Q: The target is a DUF5615 domain-containing protein from Actinomycetes.

Target sequence: MKLLLDQNLSPTICVHLTEAGIESVHVRQIGLRDAPDEAILDHARREGLVVVSQDSDFTNLLAYQAASKPSLILLRIPDAVTAAEVAAVLIGNLSAMATLLEDGAIASLTQDRIRVRRLPLR

Starting binder: QEIYDILLAKNGKPPVILRYPEDAEEKGLKDIPVTVEVGGQEVTFTPKSMKKYEKIYNALLENVDEIPNIKDAEEIIEKV

The two are predicted to dock like this:
């Protein structure tokens, strides 16, 4: 499983993820820095990537498209501010949702739980 | 399709996972089986109301760091 981090997340998160053995890429590293959300989803779908974002607009696009992929990790943890804190949340929780994410899902991470909904959204 | 609520534990304890049909919220989780999973083992409970579901959910969440296996989760569910 490989993560694609949205423009609003720090590329430094990828450094921390690599140190923990988690593959990731940031949109700026693959020429999608200024791409519309639809293009980011199209790329992730083609390449089998899981999108990581704080932006719920990806959820709306996946619903509109009736899409089964890509999976989305939606970060809803306002207390995780630094790149290291965001990376720690991902590192600490990825195994709990990995199988669901491989099958096509949206995982919303909050302070005390992960809520997962399978794709496509109904 | 199912909704999964994964209650995160600390100190190496397994997560407590609740899952139920996506449309169960429309029915107020009344008389709909909810599956609880801990460490690959499962039990099912069927709440009589949303209030009962919420009490069980909150009891599991409050104790999530102290639930090493499905038997301890069952005990919490039965006490509520």

All structures and binding effects here are computed, and nothing has been measured.

Does I6V+L61M enhance the binder's predicted binding to the target?

A: No, it reduces it, and the starting binder remains the baseline. The binder's I6, in its first strand, packs against target A96 and I114 and pairs its backbone with I114, while L61, in its second helix, rests on target D112. The mutant cannot be placed reliably on the target. The shorter valine may underfill a hydrophobic patch, but the two mutations cannot be judged separately.

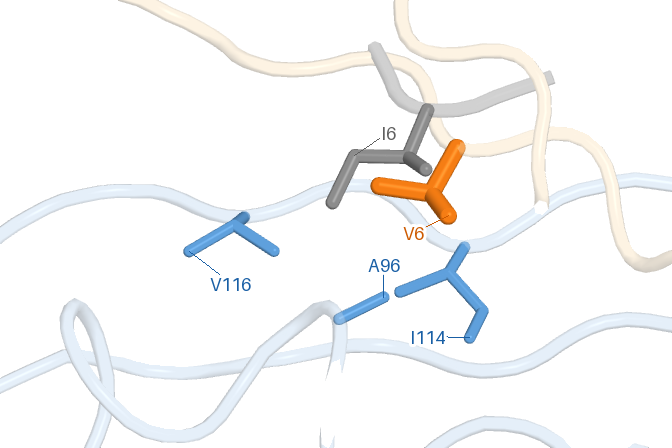
I6V beside target A96, I114 and V116, with the old side chain gray, the new one orange and target residues blue. Dashes in these pictures mark polar contacts in a single prediction; the description keeps to bonds found in a majority of the models.

Q: Is Q1F+Y4F predicted to strengthen or weaken binding?

A: To weaken it, so the baseline stays. At the binder's tip, Q1 only grazes target R118 to P120, whereas F1 lies against R122. In the first strand, F4 keeps the tyrosine's packing on target L100 and its backbone hydrogen bond with V116. Binder L8 gains a backbone bond and packing with target D112, while L61 leaves that residue. These contacts do not clearly explain the decline.

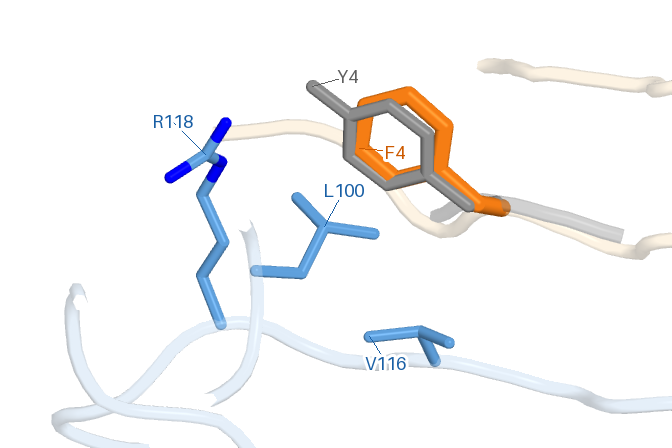
Y4F with target L100, V116 and R118.

Q: Rate D5E as positive, negative or null for predicted affinity.

A: Null, most likely, and D5 is kept. This first-strand aspartate forms a salt bridge with target R115. The longer glutamate preserves the bridge and adds packing on that arginine, but binder Y20 loses its hydrogen bond to R115 and L61 its contact with target D112. Either acid seems to suit the site.

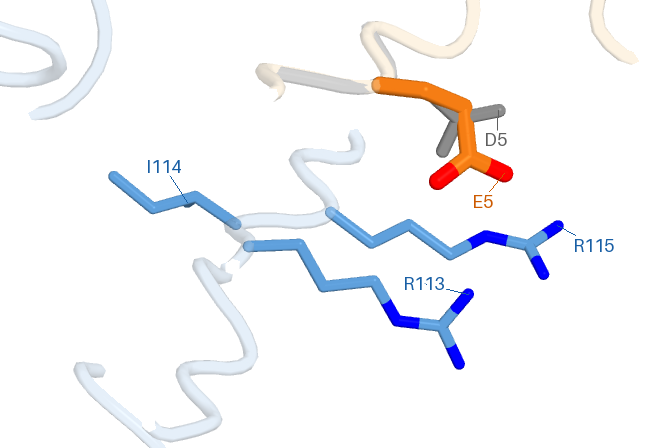
D5E with target R113, I114 and R115.

Q: Summarise the binding consequence of Y4K.

A: Reduced binding is predicted, and the baseline is unchanged. The binder's Y4 covers target L100 while pairing with the V116 backbone. With lysine, no dependable arrangement of the complex emerges. A flexible, positive side chain is plausibly a poor substitute for a ring that shields a leucine, especially on a surface rich in arginine.

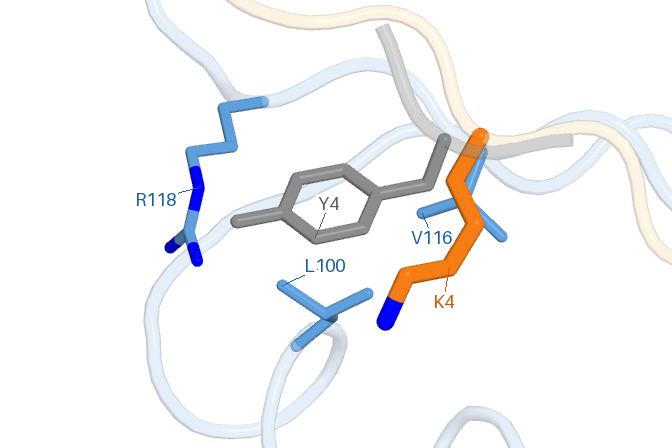
Y4K with target L100, V116 and R118.

Q: Where does A9M stand relative to the baseline?

A: Ahead in predicted binding, and it becomes the new baseline. Position 9 lies in the loop after the binder's first strand, and neither alanine nor methionine holds a consistent target contact here. Neighbouring L8 gains a backbone hydrogen bond with target D112, so the effect may be indirect. That bond also appears with the weaker Q1F+Y4F, however, so it is at best a partial explanation.

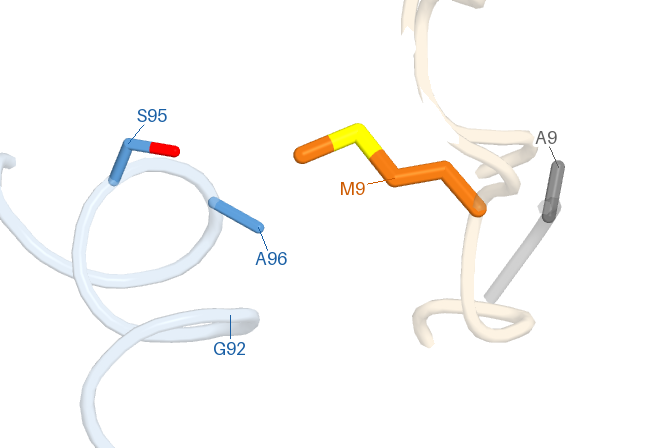
A9M with target G92, S95 and A96.

Q: Does Y4V enhance binding?

A: No, predicted binding falls, and Y4 stays. Valine suits a strand and maintains the backbone bond with target V116, but the packing on target L100 disappears. This suggests that strand pairing alone is not enough here, and that the side chain also needs the reach to cover L100.

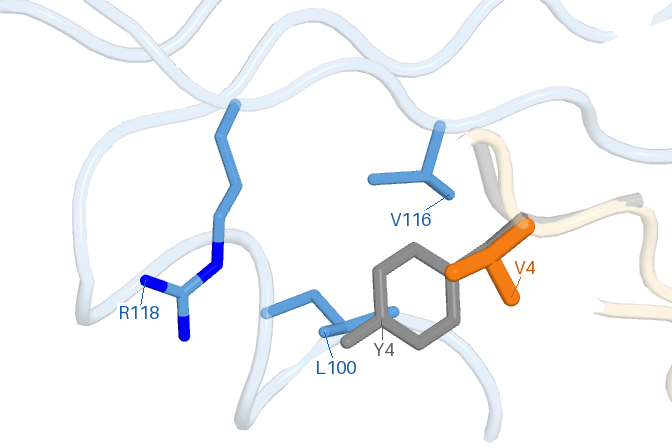
Y4V with target L100, V116 and R118.

Q: Is D5H expected to strengthen or weaken binding?

A: To weaken it, so it is dropped. In the current baseline, binder D5 forms salt bridges with both target R113 and R115. Histidine merely packs on R115, and binder Y20 loses its hydrogen bond there. D5E loses that same bond at no overall cost, which points to the missing negative charge as the likelier cause.

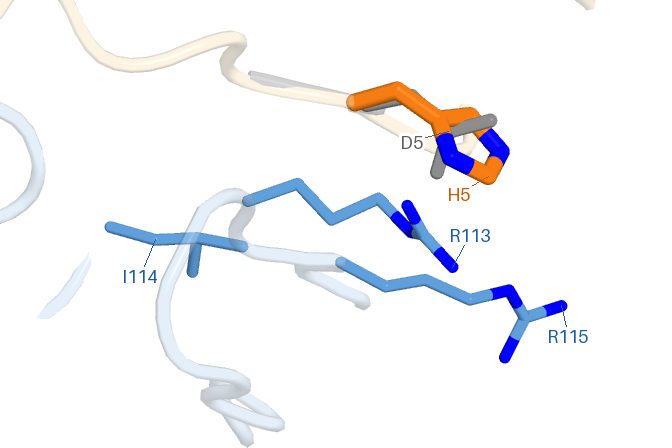
D5H with target R113, I114 and R115.

Q: Rate L7P+L8I as positive, negative or null.

A: Strongly positive for predicted affinity, and both mutations join the baseline. At the end of the binder's first strand, L7 and P7 alike make only glancing contact with the target. I8 retains the leucine's backbone bond with target D112 and its packing on D112, R113 and I114, and adds N93.

Nearby, binder M9 gains a hydrogen bond involving the backbone with target N93, Y4 packs on V116 and D5 on R115, although I6 slips off A96. Proline and the beta-branched isoleucine both restrict backbone motion, so they may hold this segment in a shape that fits. Neither can be credited alone.

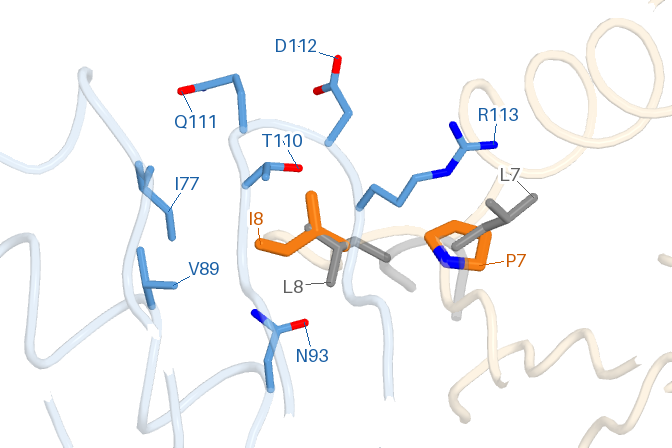
L7P+L8I with target residues including V89, N93, D112 and R113.

Q: Summarise the binding consequence of E2W+N58R.

A: Enhanced binding is predicted, and the pair is carried forward. In the binder's first strand, W2 only brushes target V116 and R117, as E2 does. In the second helix, N58 has no lasting target contact, whereas R58 forms a salt bridge with target D112, an acid among the arginines. That charge pair is the most visible explanation, though a contribution from E2W cannot be excluded.

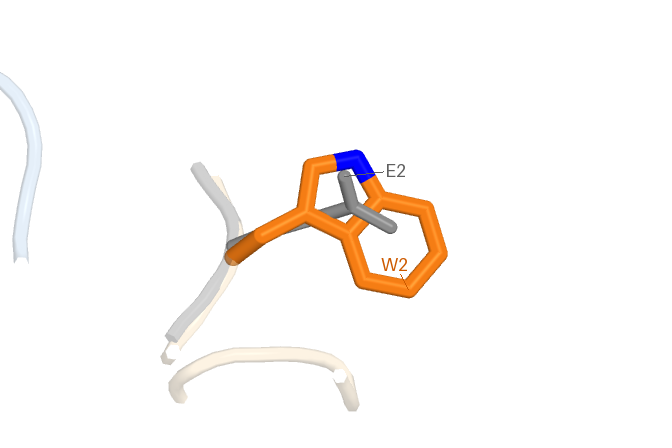
E2W, with no target residue near enough to be drawn.

Q: Where does I8F+Y57R stand against this baseline?

A: Behind it in predicted binding, so neither mutation is kept. The binder's F8 preserves the isoleucine's contacts and also reaches target V89, N93 and L109. In the second helix, Y57 hydrogen bonds to the backbone of target D112 and packs on R113. R57 keeps the packing, but loses the bond and brings a positive charge close to R113.

Binder M9 also shifts from target N93 to A96, and D5 stops packing on R115. Repulsion at position 57 may outweigh the wider contact at position 8, but the phenylalanine could itself be disruptive.

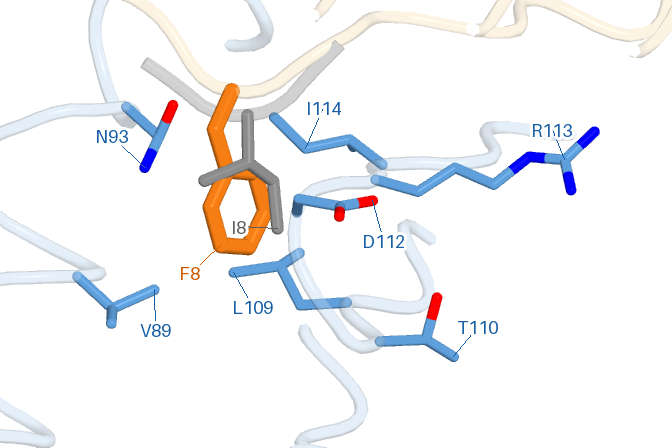
I8F with target residues including V89, N93, L109 and I114.

Q: Does Y53W+Y57I enhance binding?

A: No, predicted binding drops sharply, and the baseline holds. Both positions lie in the binder's second helix, where Y53 skims target R113 and Y57 engages D112 and R113. Neither replacement keeps a stable contact. Binder I8 and L61 gain packing on target N93 and R113 respectively, but M9 loses its hold on N93 and D5 its packing on R115. Isoleucine lacks both the tyrosine's ring and its hydroxyl, a plausible cause, although W53 may share the blame.

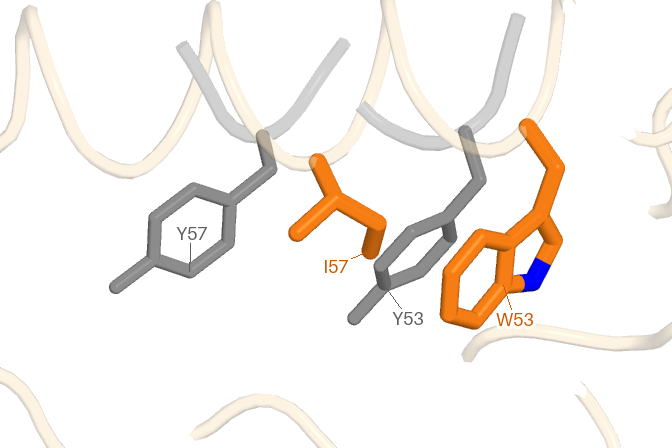
Y53W+Y57I, with the old binder overlaid on the new pose and no target residue near enough to be drawn.

Q: Is E22Q predicted to strengthen or weaken binding?

A: Neither; predicted binding stays about the same, and E22 is retained. From the binder's first helix, E22 forms a salt bridge with target R117, which the neutral glutamine hardly contacts. This bridge appears dispensable, perhaps because water competes well for such charges at an interface edge.

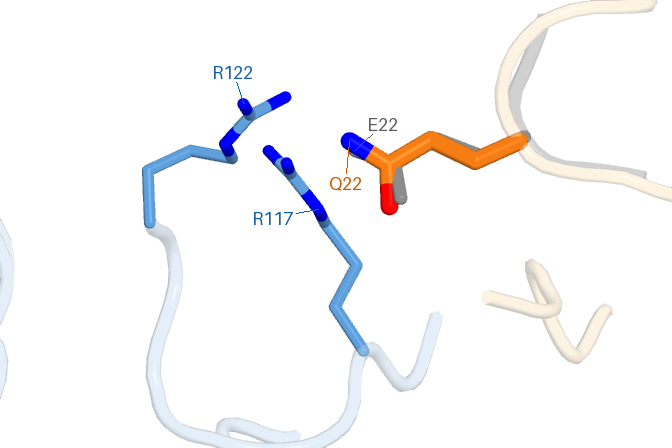
E22Q with target R117 and R122.

Q: Rate I3V+Y57L as positive, negative or null.

A: Strongly negative for predicted affinity, so the baseline stands. In the binder's first strand, I3 packs on target R117, while the shorter valine only grazes R115 to R117. L57 loses the bond to target D112 and scarcely reaches R113. Binder I8 gains packing on target N93 as M9 loses it, and L61 leaves D112. Both mutations remove contact, so either could contribute.

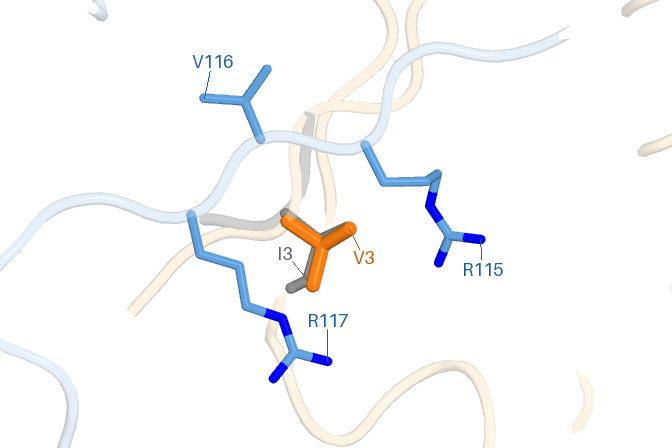
I3V with target R115, V116 and R117.

Q: Summarise the binding consequence of T44K+Y57M.

A: Greatly reduced binding is predicted, and the pair is discarded. Position 44, in the binder's fourth strand, has no persistent target contact with either residue. M57 still packs on target R113 but loses the bond to the D112 backbone. Binder Y4 gains a hydrogen bond to target R118, I8 replaces M9 against N93, and L61 leaves D112. Hydrophobic packing alone seems insufficient at position 57, although T44K could act indirectly.

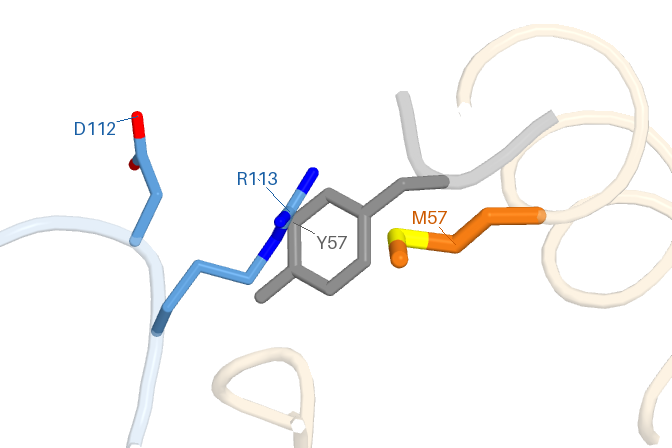
Y57M with target D112 and R113.

Q: Where does Y53W+Y57R stand relative to the baseline?

A: Far behind in predicted binding, so both tyrosines stay. The binder's W53 loses the light touch on target R113, and R57 sets a like charge near that arginine with neither the tyrosine's packing nor its hydrogen bond. Binder E22's bridge to target R117 and D5's packing on R115 also go, and I8 again replaces M9 against N93. Every design lacking Y57 fares worse, which suggests it matters, though each carries a second mutation.

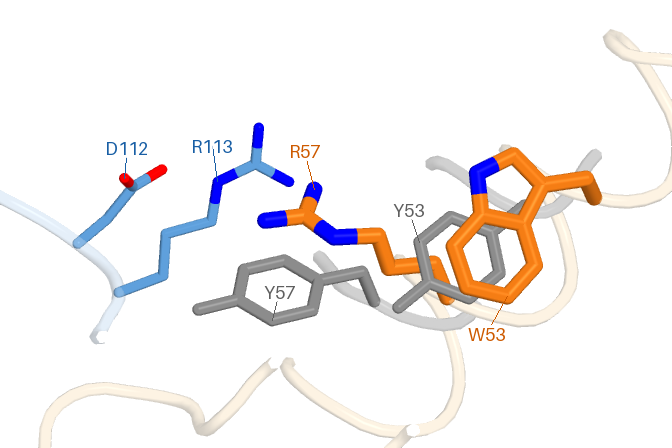
Y53W+Y57R with target D112 and R113.

Q: Does I8S enhance binding?

A: No, it reduces predicted binding greatly, and I8 is kept. The binder's isoleucine packs on target D112, R113 and I114 and shares a backbone bond with D112. Serine loses all of this and only brushes N93, and a new hydrogen bond from binder Y4 to target R118 does not compensate. The bulky nonpolar side chain probably anchors the loop so that its backbone can pair with the target.

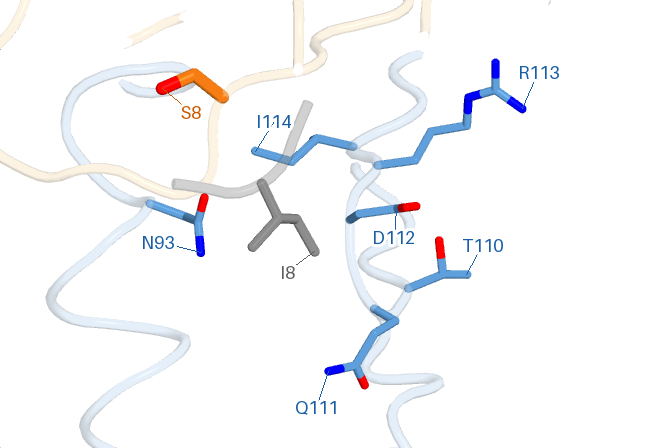
I8S with target residues including N93, D112, R113 and I114.

Q: Which design is best overall, and what does this target want from a binder?

A: The best is the starting binder with E2W+L7P+L8I+A9M+N58R. It is predicted to bind far better than the start, with a confidently modelled interface.

Final sequence: QWIYDIPIMKNGKPPVILRYPEDAEEKGLKDIPVTVEVGGQEVTFTPKSMKKYEKIYRALLENVDEIPNIKDAEEIIEKV

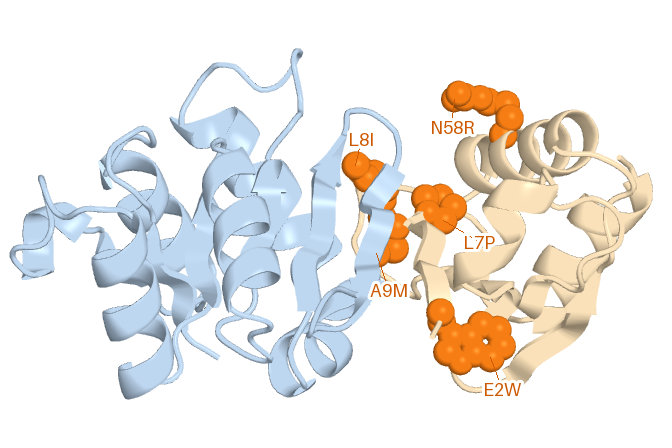
The final complex, with the target pale blue, the binder pale orange and the side chains that differ from the start as orange spheres.

The predictions favor a binder segment that pairs its backbone with target V116, I114 and D112 through positions 4, 6 and 8. Its side chains should supply a tyrosine at 4 to cover target L100, a hydrophobe such as isoleucine at 6 against A96 and I114, and a substantial nonpolar residue at 8. The best version has P7, I8 and M9 together, with M9 meeting target N93.

They also favor an acid at binder position 5, facing target R113 and R115, whereas the charge at 22 seems optional. From the second helix, they prefer Y57, which both packs on R113 and hydrogen bonds to the D112 backbone, and probably R58 to pair with D112's charge.

The changes to avoid are a small or positive residue at binder position 4, loss of the acid at 5, a small polar residue at 8 and, on evidence from paired mutations, an aliphatic or positive replacement for Y57.